User: The target is a MarR family EPS-associated transcriptional regulator from Pseudomonadota: MEMSLSTERALNLLRVIEKAEEISQRELAEQVDVSLGTANQTIRALVGAGILETNIVTTSKGKRGQTYHLTAVGKEQRKELAKERIQECMSEIQQLTSEVDTLQREI

The starting design is a 67-residue minibinder: SVAEEIARALRRLARILESQLRALEAQPGNGERDNEVVQSDADILVEVRRDIAHQRRRLRRLSRELQ

Predicted complex (target, then binder):
Amino acid sequence: MEMSLSTERALNLLRVIEKAEEISQRELAEQVDVSLGTANQTIRALVGAGILETNIVTTSKGKRGQTYHLTAVGKEQRKELAKERIQECMSEIQQLTSEVDTLQREI
Amino acid sequence: SVAEEIARALRRLARILESQLRALEAQPGNGERDNEVVQSDADILVEVRRDIAHQRRRLRRLSRELQ
């Protein structure tokens, strides 16, 4: 459990990074709705765990910056998080379905 | 009835998730299409979670009304 974010937020953060291809820390913080400091700490942890890598790029405006992308390990982690989340949702659906069935029988 | 509507919605969501889980588990270890399937699953998951929460609220309301 490297991240302090919920499974939902962790999956969303990794999704945003992979879709954006070239995203700054500020842009990421805005899209995931966390502070810049939280985004910075999270990115450092993910890079340290081998989930993310940094790239140095020159933007169309000529600025040098850093973007982030998922490593092969990171892509596997995103798949595992997606599976875990799907299974959690299926369990929630099963619980609600049982509750509905019970109500229908009591009427 | 409201109960039948909720049950139908829950079965639809279950079918969507089962399909996505199967697609995710069937992926080979290689290729750009695998990445697109995983991204699609994440997008679908956001919508499914919203629908689950909606049905849960409807069910809680129905249960209160039947007391």

Where does it sit?

Advisor: Its two helices lie along a target helix, covering hydrophobic I86, I93, L96 and V100, with charged target residues such as R15, K79 and R85 nearby. All structures and binding effects here are inferred by computation rather than observed.

User: What does L10→F do to the binder?

Advisor: Predicted affinity is about the same. Phenylalanine keeps leucine's contacts with target I93 and L96 and reaches V100, to no evident benefit. L10 stays.

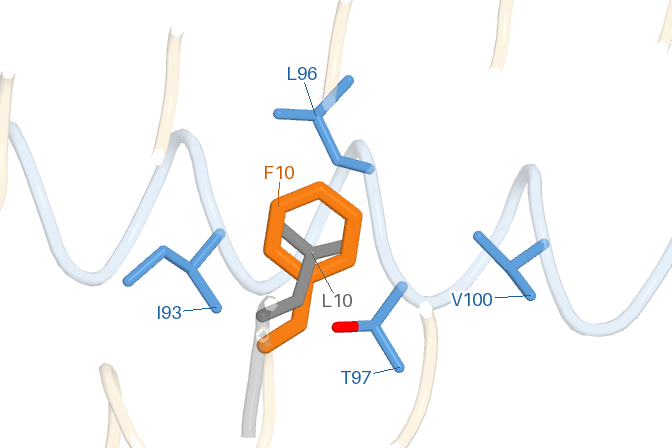
L10→F beside target I93, L96 and V100, with the old side chain gray, the new orange and the target blue. In every panel, a dashed line is a polar contact in that particular model; the text counts only contacts that most of the models share.

User: And Q39→F/R60→E?

Advisor: The pair is computed to be neutral and is dropped. Q39 only grazes target K19, whereas phenylalanine lies against R15, E18 and K19. Binder position 60 makes no steady contact either way.

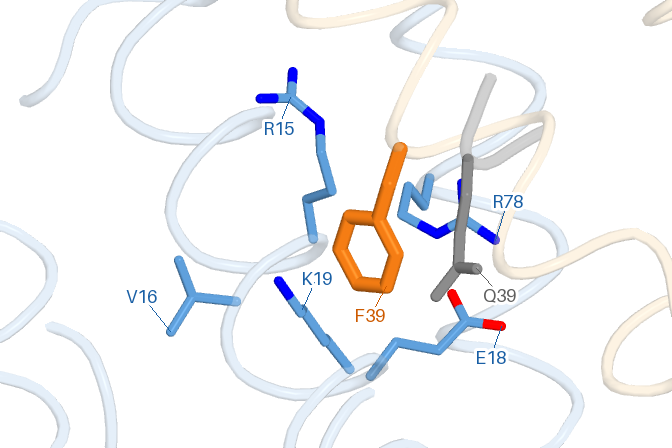
Q39→F beside target R15, E18 and K19.

User: What about Q27→A/R49→S/S63→R?

Advisor: Predicted affinity is higher, making this the best design so far. S49 gives up a salt bridge to target E8 but hydrogen-bonds to R85, plausibly relieving repulsion between arginines. Binder R63 forms a salt bridge with target E99, and A27 a backbone hydrogen bond to target K79. Their contributions cannot be separated.

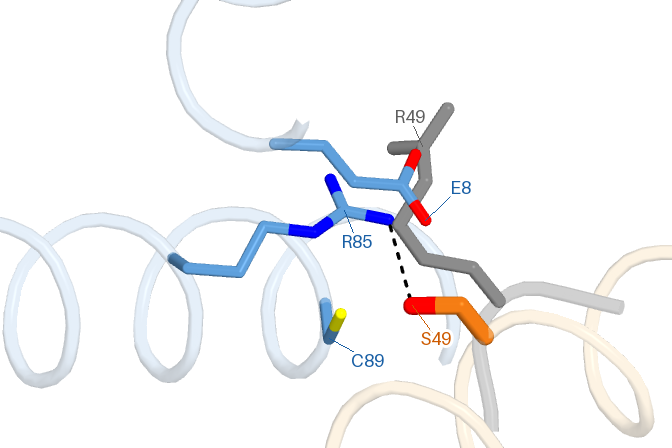
R49→S beside target E8, R85 and C89.

User: On that design, E32→P/S49→G?

Advisor: Predicted affinity holds level, so neither is kept. Glycine loses the hydrogen bond to target R85, suggesting that bond matters little. Binder position 32 stays off the interface.

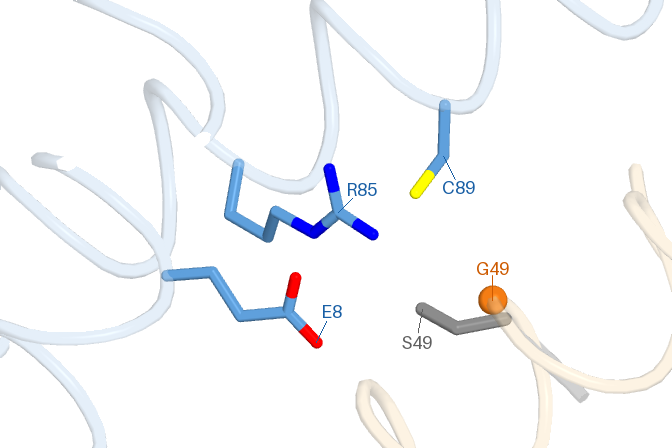
S49→G beside target E8, R85 and C89.

User: How does E25→D/D34→A/R63→K fare?

Advisor: This mutant is computed to be neutral and is set aside. D25 gains a salt bridge to target K83, while A34 loses a faint contact with target K79. K63 preserves the bridge to target E99 but leaves L103.

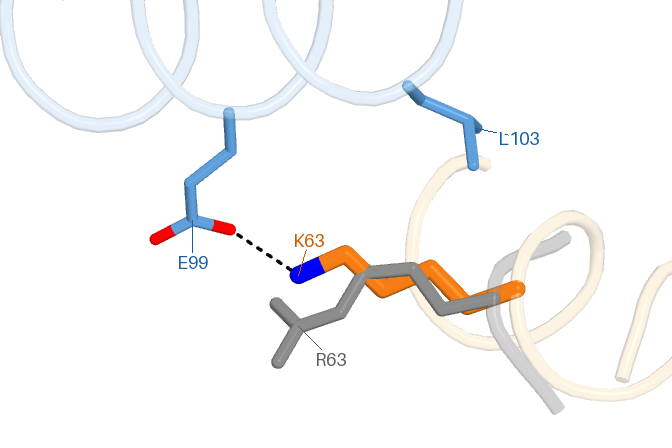
R63→K beside target E99 and L103.

User: And L10→M/E18→M/V38→Q?

Advisor: There is no appreciable change in predicted affinity, and none is kept. Methionine covers target I93 and L96 as leucine does, binder M18 settles against target M90, and Q38 loses valine's contact with target R78.

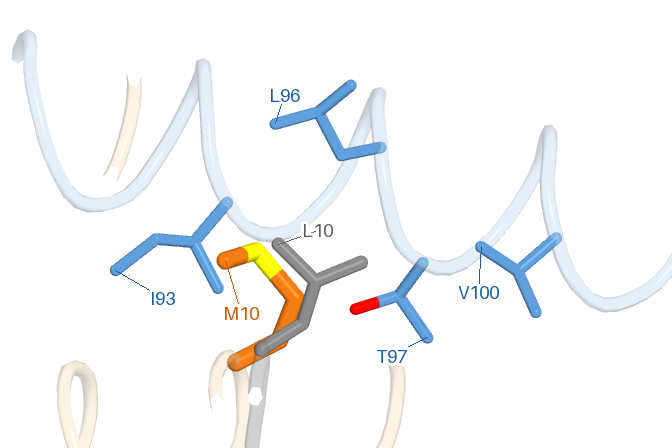
L10→M beside target I93 and L96.

User: What of S49→G/R60→E?

Advisor: It is computed to be neutral, leaving the design unchanged. The hydrogen bond to target R85 again looks dispensable, and the charge reversal falls outside the interface.

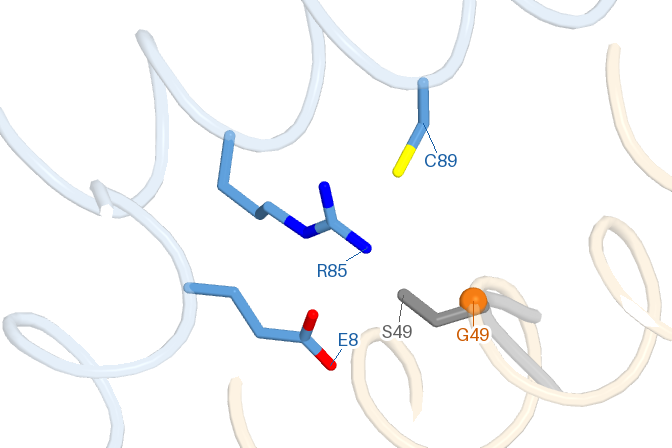
S49→G near target R85.

User: What happens with L10→W/L21→W/A27→W?

Advisor: Predicted affinity is lower. W10 additionally reaches target T97 and W21 target Q87, but W27 trades the backbone hydrogen bond to target K79 for packing, and binder R56 leaves target L96. The combined bulk may disturb how the helices seat.

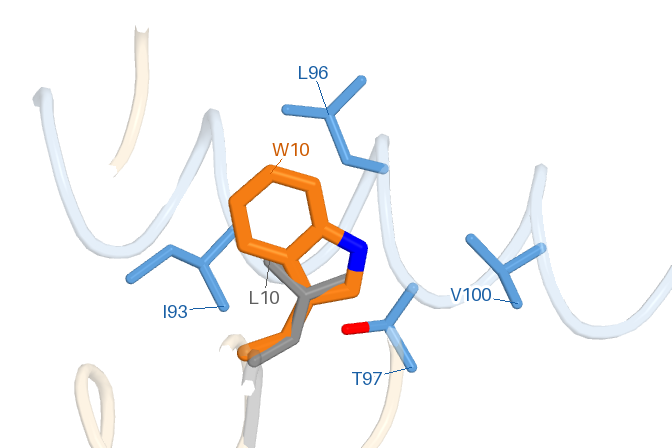
L10→W beside target I93, L96 and T97.

User: And Q20→N/E25→P?

Advisor: The pair is computed to be favorable and becomes the best design so far. Position 20 still only brushes target I86, while P25, in the binder's loop, gains a backbone hydrogen bond to target K83. Although binder L21 leaves that lysine, N35 on the second helix now hydrogen-bonds to target E18 and R78 and contacts K75. The loop region may be settling differently.

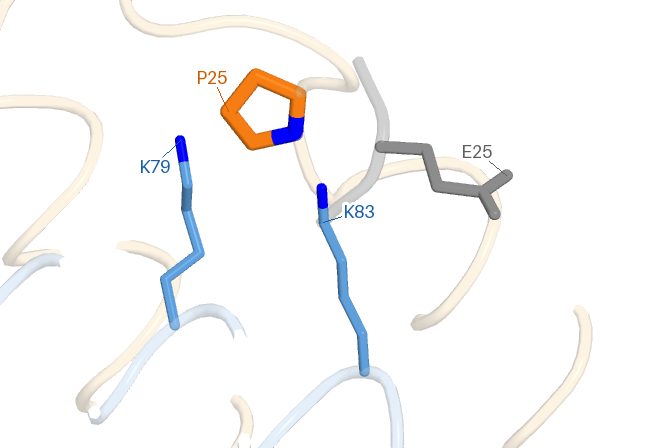
E25→P beside target K79 and K83.

User: What does N20→Q do alone?

Advisor: It lowers predicted affinity, so N20 stays. Both amides merely graze target I86, yet with the longer one, binder N35 loses target E18, K75 and R78. Asparagine therefore seems to help indirectly, perhaps by positioning the second helix.

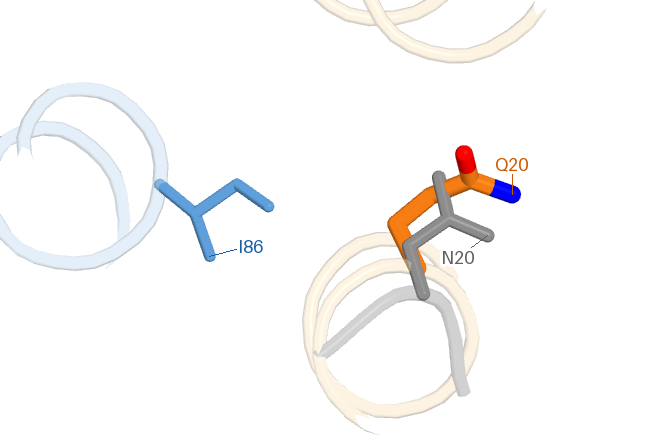
N20→Q beside target I86.

User: How about V38→Q/Q39→E/V46→A?

Advisor: This mutant is computed to be unfavorable. Q38 gains a hydrogen bond to target R78, but position 39 loses its own and shifts to target K19. Alanine cannot reach target R15 as valine does, and binder N35 and A42 also shed contacts. Any of these losses could contribute.

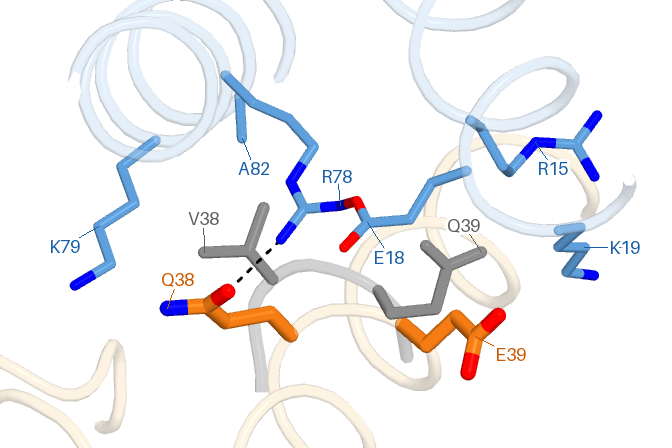
V38→Q/Q39→E beside target K19, R78 and K79.

User: And V38→Q/L45→W/L66→I?

Advisor: Predicted affinity is much lower. L45 nestles against target A82, R85 and I86; tryptophan keeps R85 but turns toward E8, L11 and N12. Q38 loses target R78 and K79, and binder N35 disengages, while I66 keeps leucine's contacts. Poor fit of the large ring is a plausible cause, though not isolated.

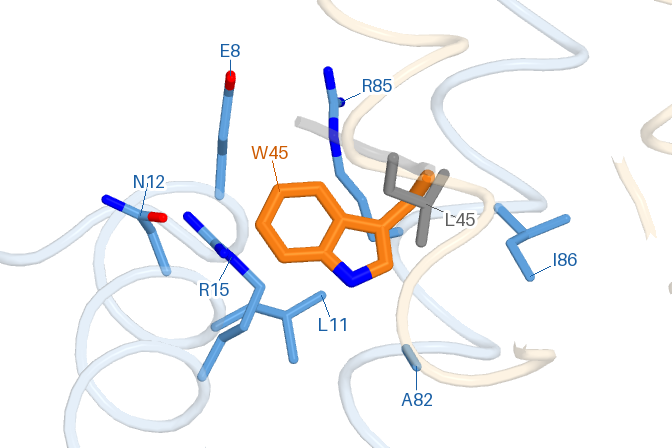
L45→W among target E8, L11, N12, A82, R85 and I86.

User: What about L13→T/A42→W?

Advisor: The pair is computed to be strongly unfavorable. W42 meets target L11 and R15 just as alanine does, and T13 rests more fully on target I93. However, binder L10 loses target I93, and N35 loses target E18 and K75. Tryptophan may be wedging apart a close approach, though threonine could also weaken the first helix.

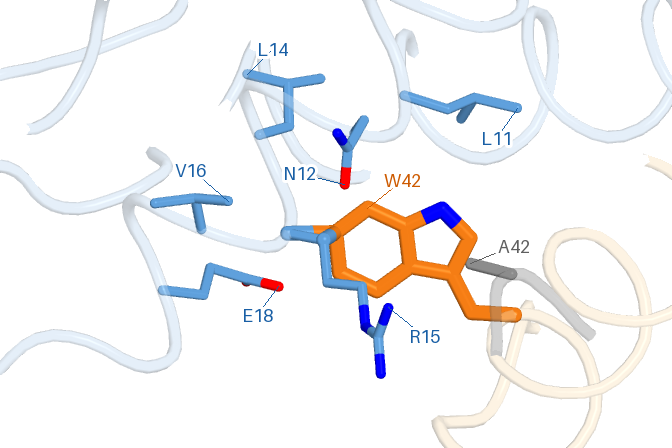
A42→W beside target L11 and R15.

User: And N20→Y/L59→K?

Advisor: Predicted affinity falls. Locally both add contact: tyrosine lies against target I86, and lysine forms a salt bridge with target E99 while reaching L96 and L103. But binder N35 loses its partners, as with Q20, which suggests that replacing N20 is the costly part.

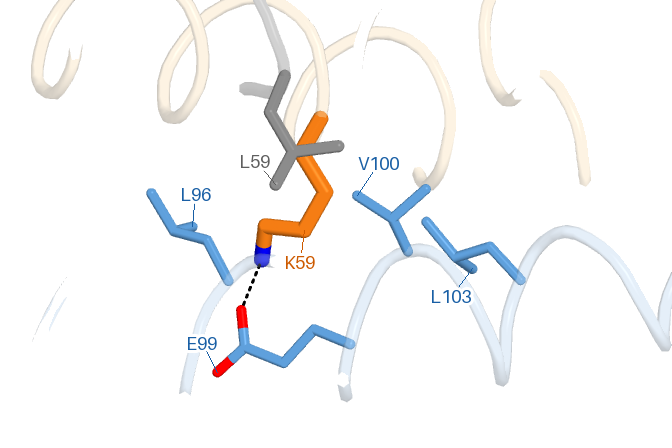
L59→K beside target L96, E99, V100 and L103.

User: How does A3→T/A14→R/P28→L compare?

Advisor: It is computed to be unfavorable. T3 adds target L103 to its contact with Q104, R14 reaches target M90, and L28 loses proline's slight touch on target K79. These contacts do not explain the decline.

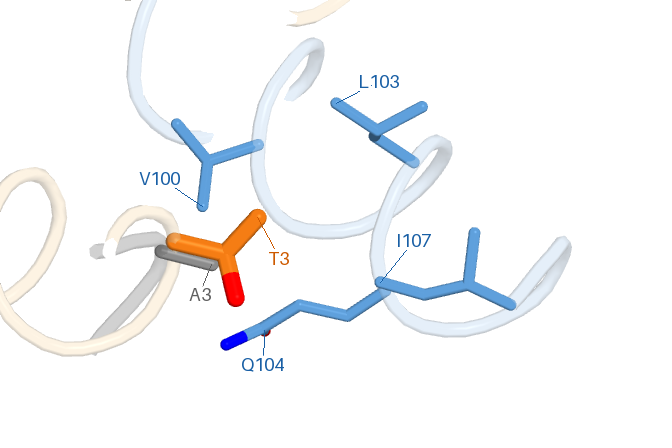
A3→T beside target L103 and Q104.

User: What does D41→V do?

Advisor: Predicted affinity is higher, and this is now the best design so far. Aspartate has no steady contact, while valine lightly touches target A82 and I86. Binder P25 gains a backbone hydrogen bond to target K79, and Q39 shifts its packing from target R78 to R15. With so little direct contact, the benefit may come from removing a charge beside a nonpolar patch.

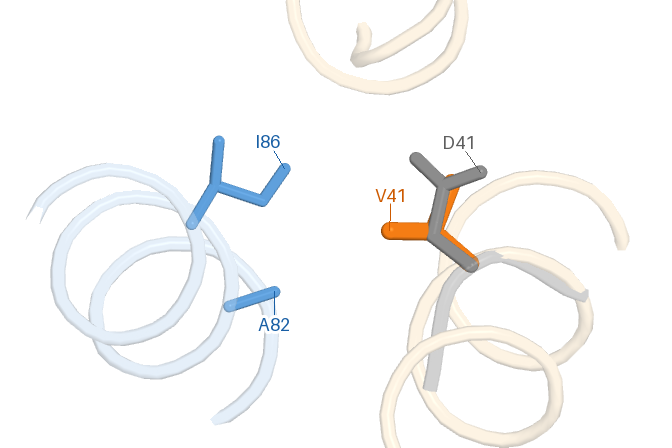
D41→V beside target A82 and I86.

User: And L10→H/E18→I/I52→Y?

Advisor: Predicted affinity is far lower. The mutant cannot be placed reliably on the target, so its contacts are unknown. Beforehand, binder L10 and I52 both meet target I93, and binder E18 meets target M90. Polar rings may suit this hydrophobic center poorly, but no single substitution can be blamed.

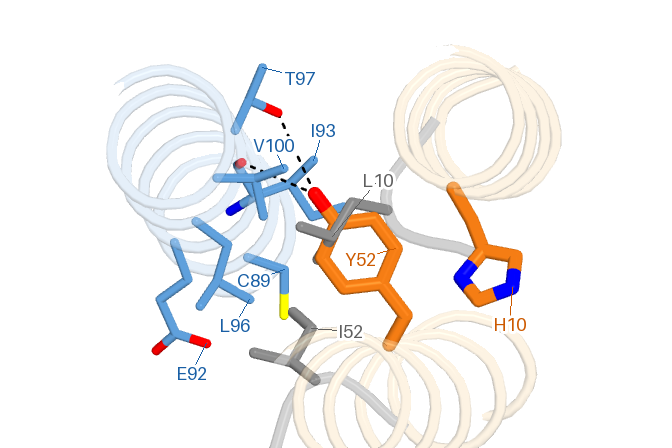
L10→H/I52→Y beside target C89, E92, I93 and L96.

User: What about P25→E/Q39→M?

Advisor: The pair is computed to be unfavorable. E25 loses the backbone hydrogen bond to target K79. Methionine still lies against target R15 and E18 but cannot reproduce glutamine's hydrogen bonds to R78 and the R15 backbone. Binder N35 also loses contacts, suggesting a looser polar network.

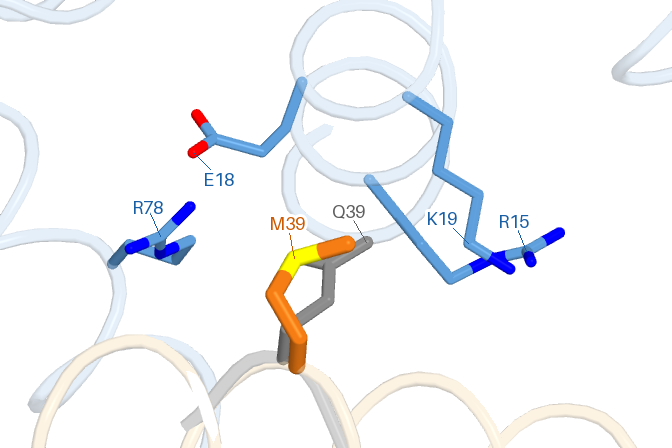
Q39→M beside target R15, E18, K19 and R78.

User: Which design is best overall?

Advisor: The one carrying Q20→N/E25→P/Q27→A/D41→V/R49→S/S63→R, with a confidently modelled interface and much higher predicted affinity than the start: SVAEEIARALRRLARILESNLRALPAAPGNGERDNEVVQSVADILVEVSRDIAHQRRRLRRLRRELQ

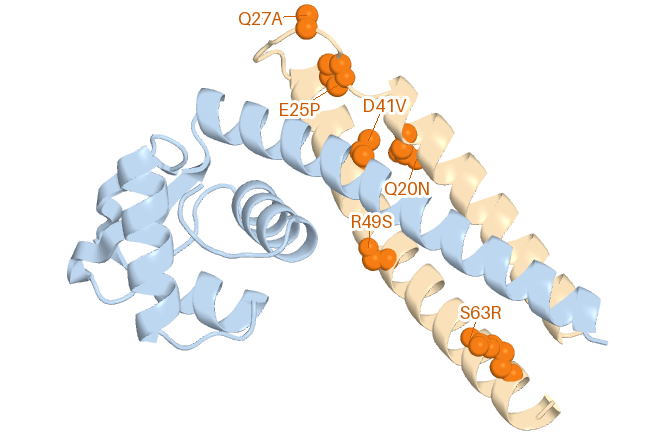
The whole complex, with the target pale blue, the binder pale orange and side chains that differ from the start as orange spheres.

User: What does this target want from a binder?

Advisor: The predictions favor medium-sized hydrophobic side chains at binder I6, L10, L17, L45, I52 and L59, covering the target helix from A82 to V100. Position 10 also tolerates phenylalanine or methionine.

Around the loop, they favor hydrogen bonding: from binder P25 and A27 through the backbone to target K79, and from N35 and Q39 to the target's R15, E18 and R78 patch. Binder N20 appears to support this indirectly. Valine is preferred to aspartate at binder position 41, while a small residue at 49 and a positive one at 63 belong to a favorable combination.

They disfavor lengthening N20, and combinations that put tryptophan at binder position 42 or 45 or polar rings at 10 and 52. Extra local contact often brings no predicted gain, especially when the N35 network is lost with it.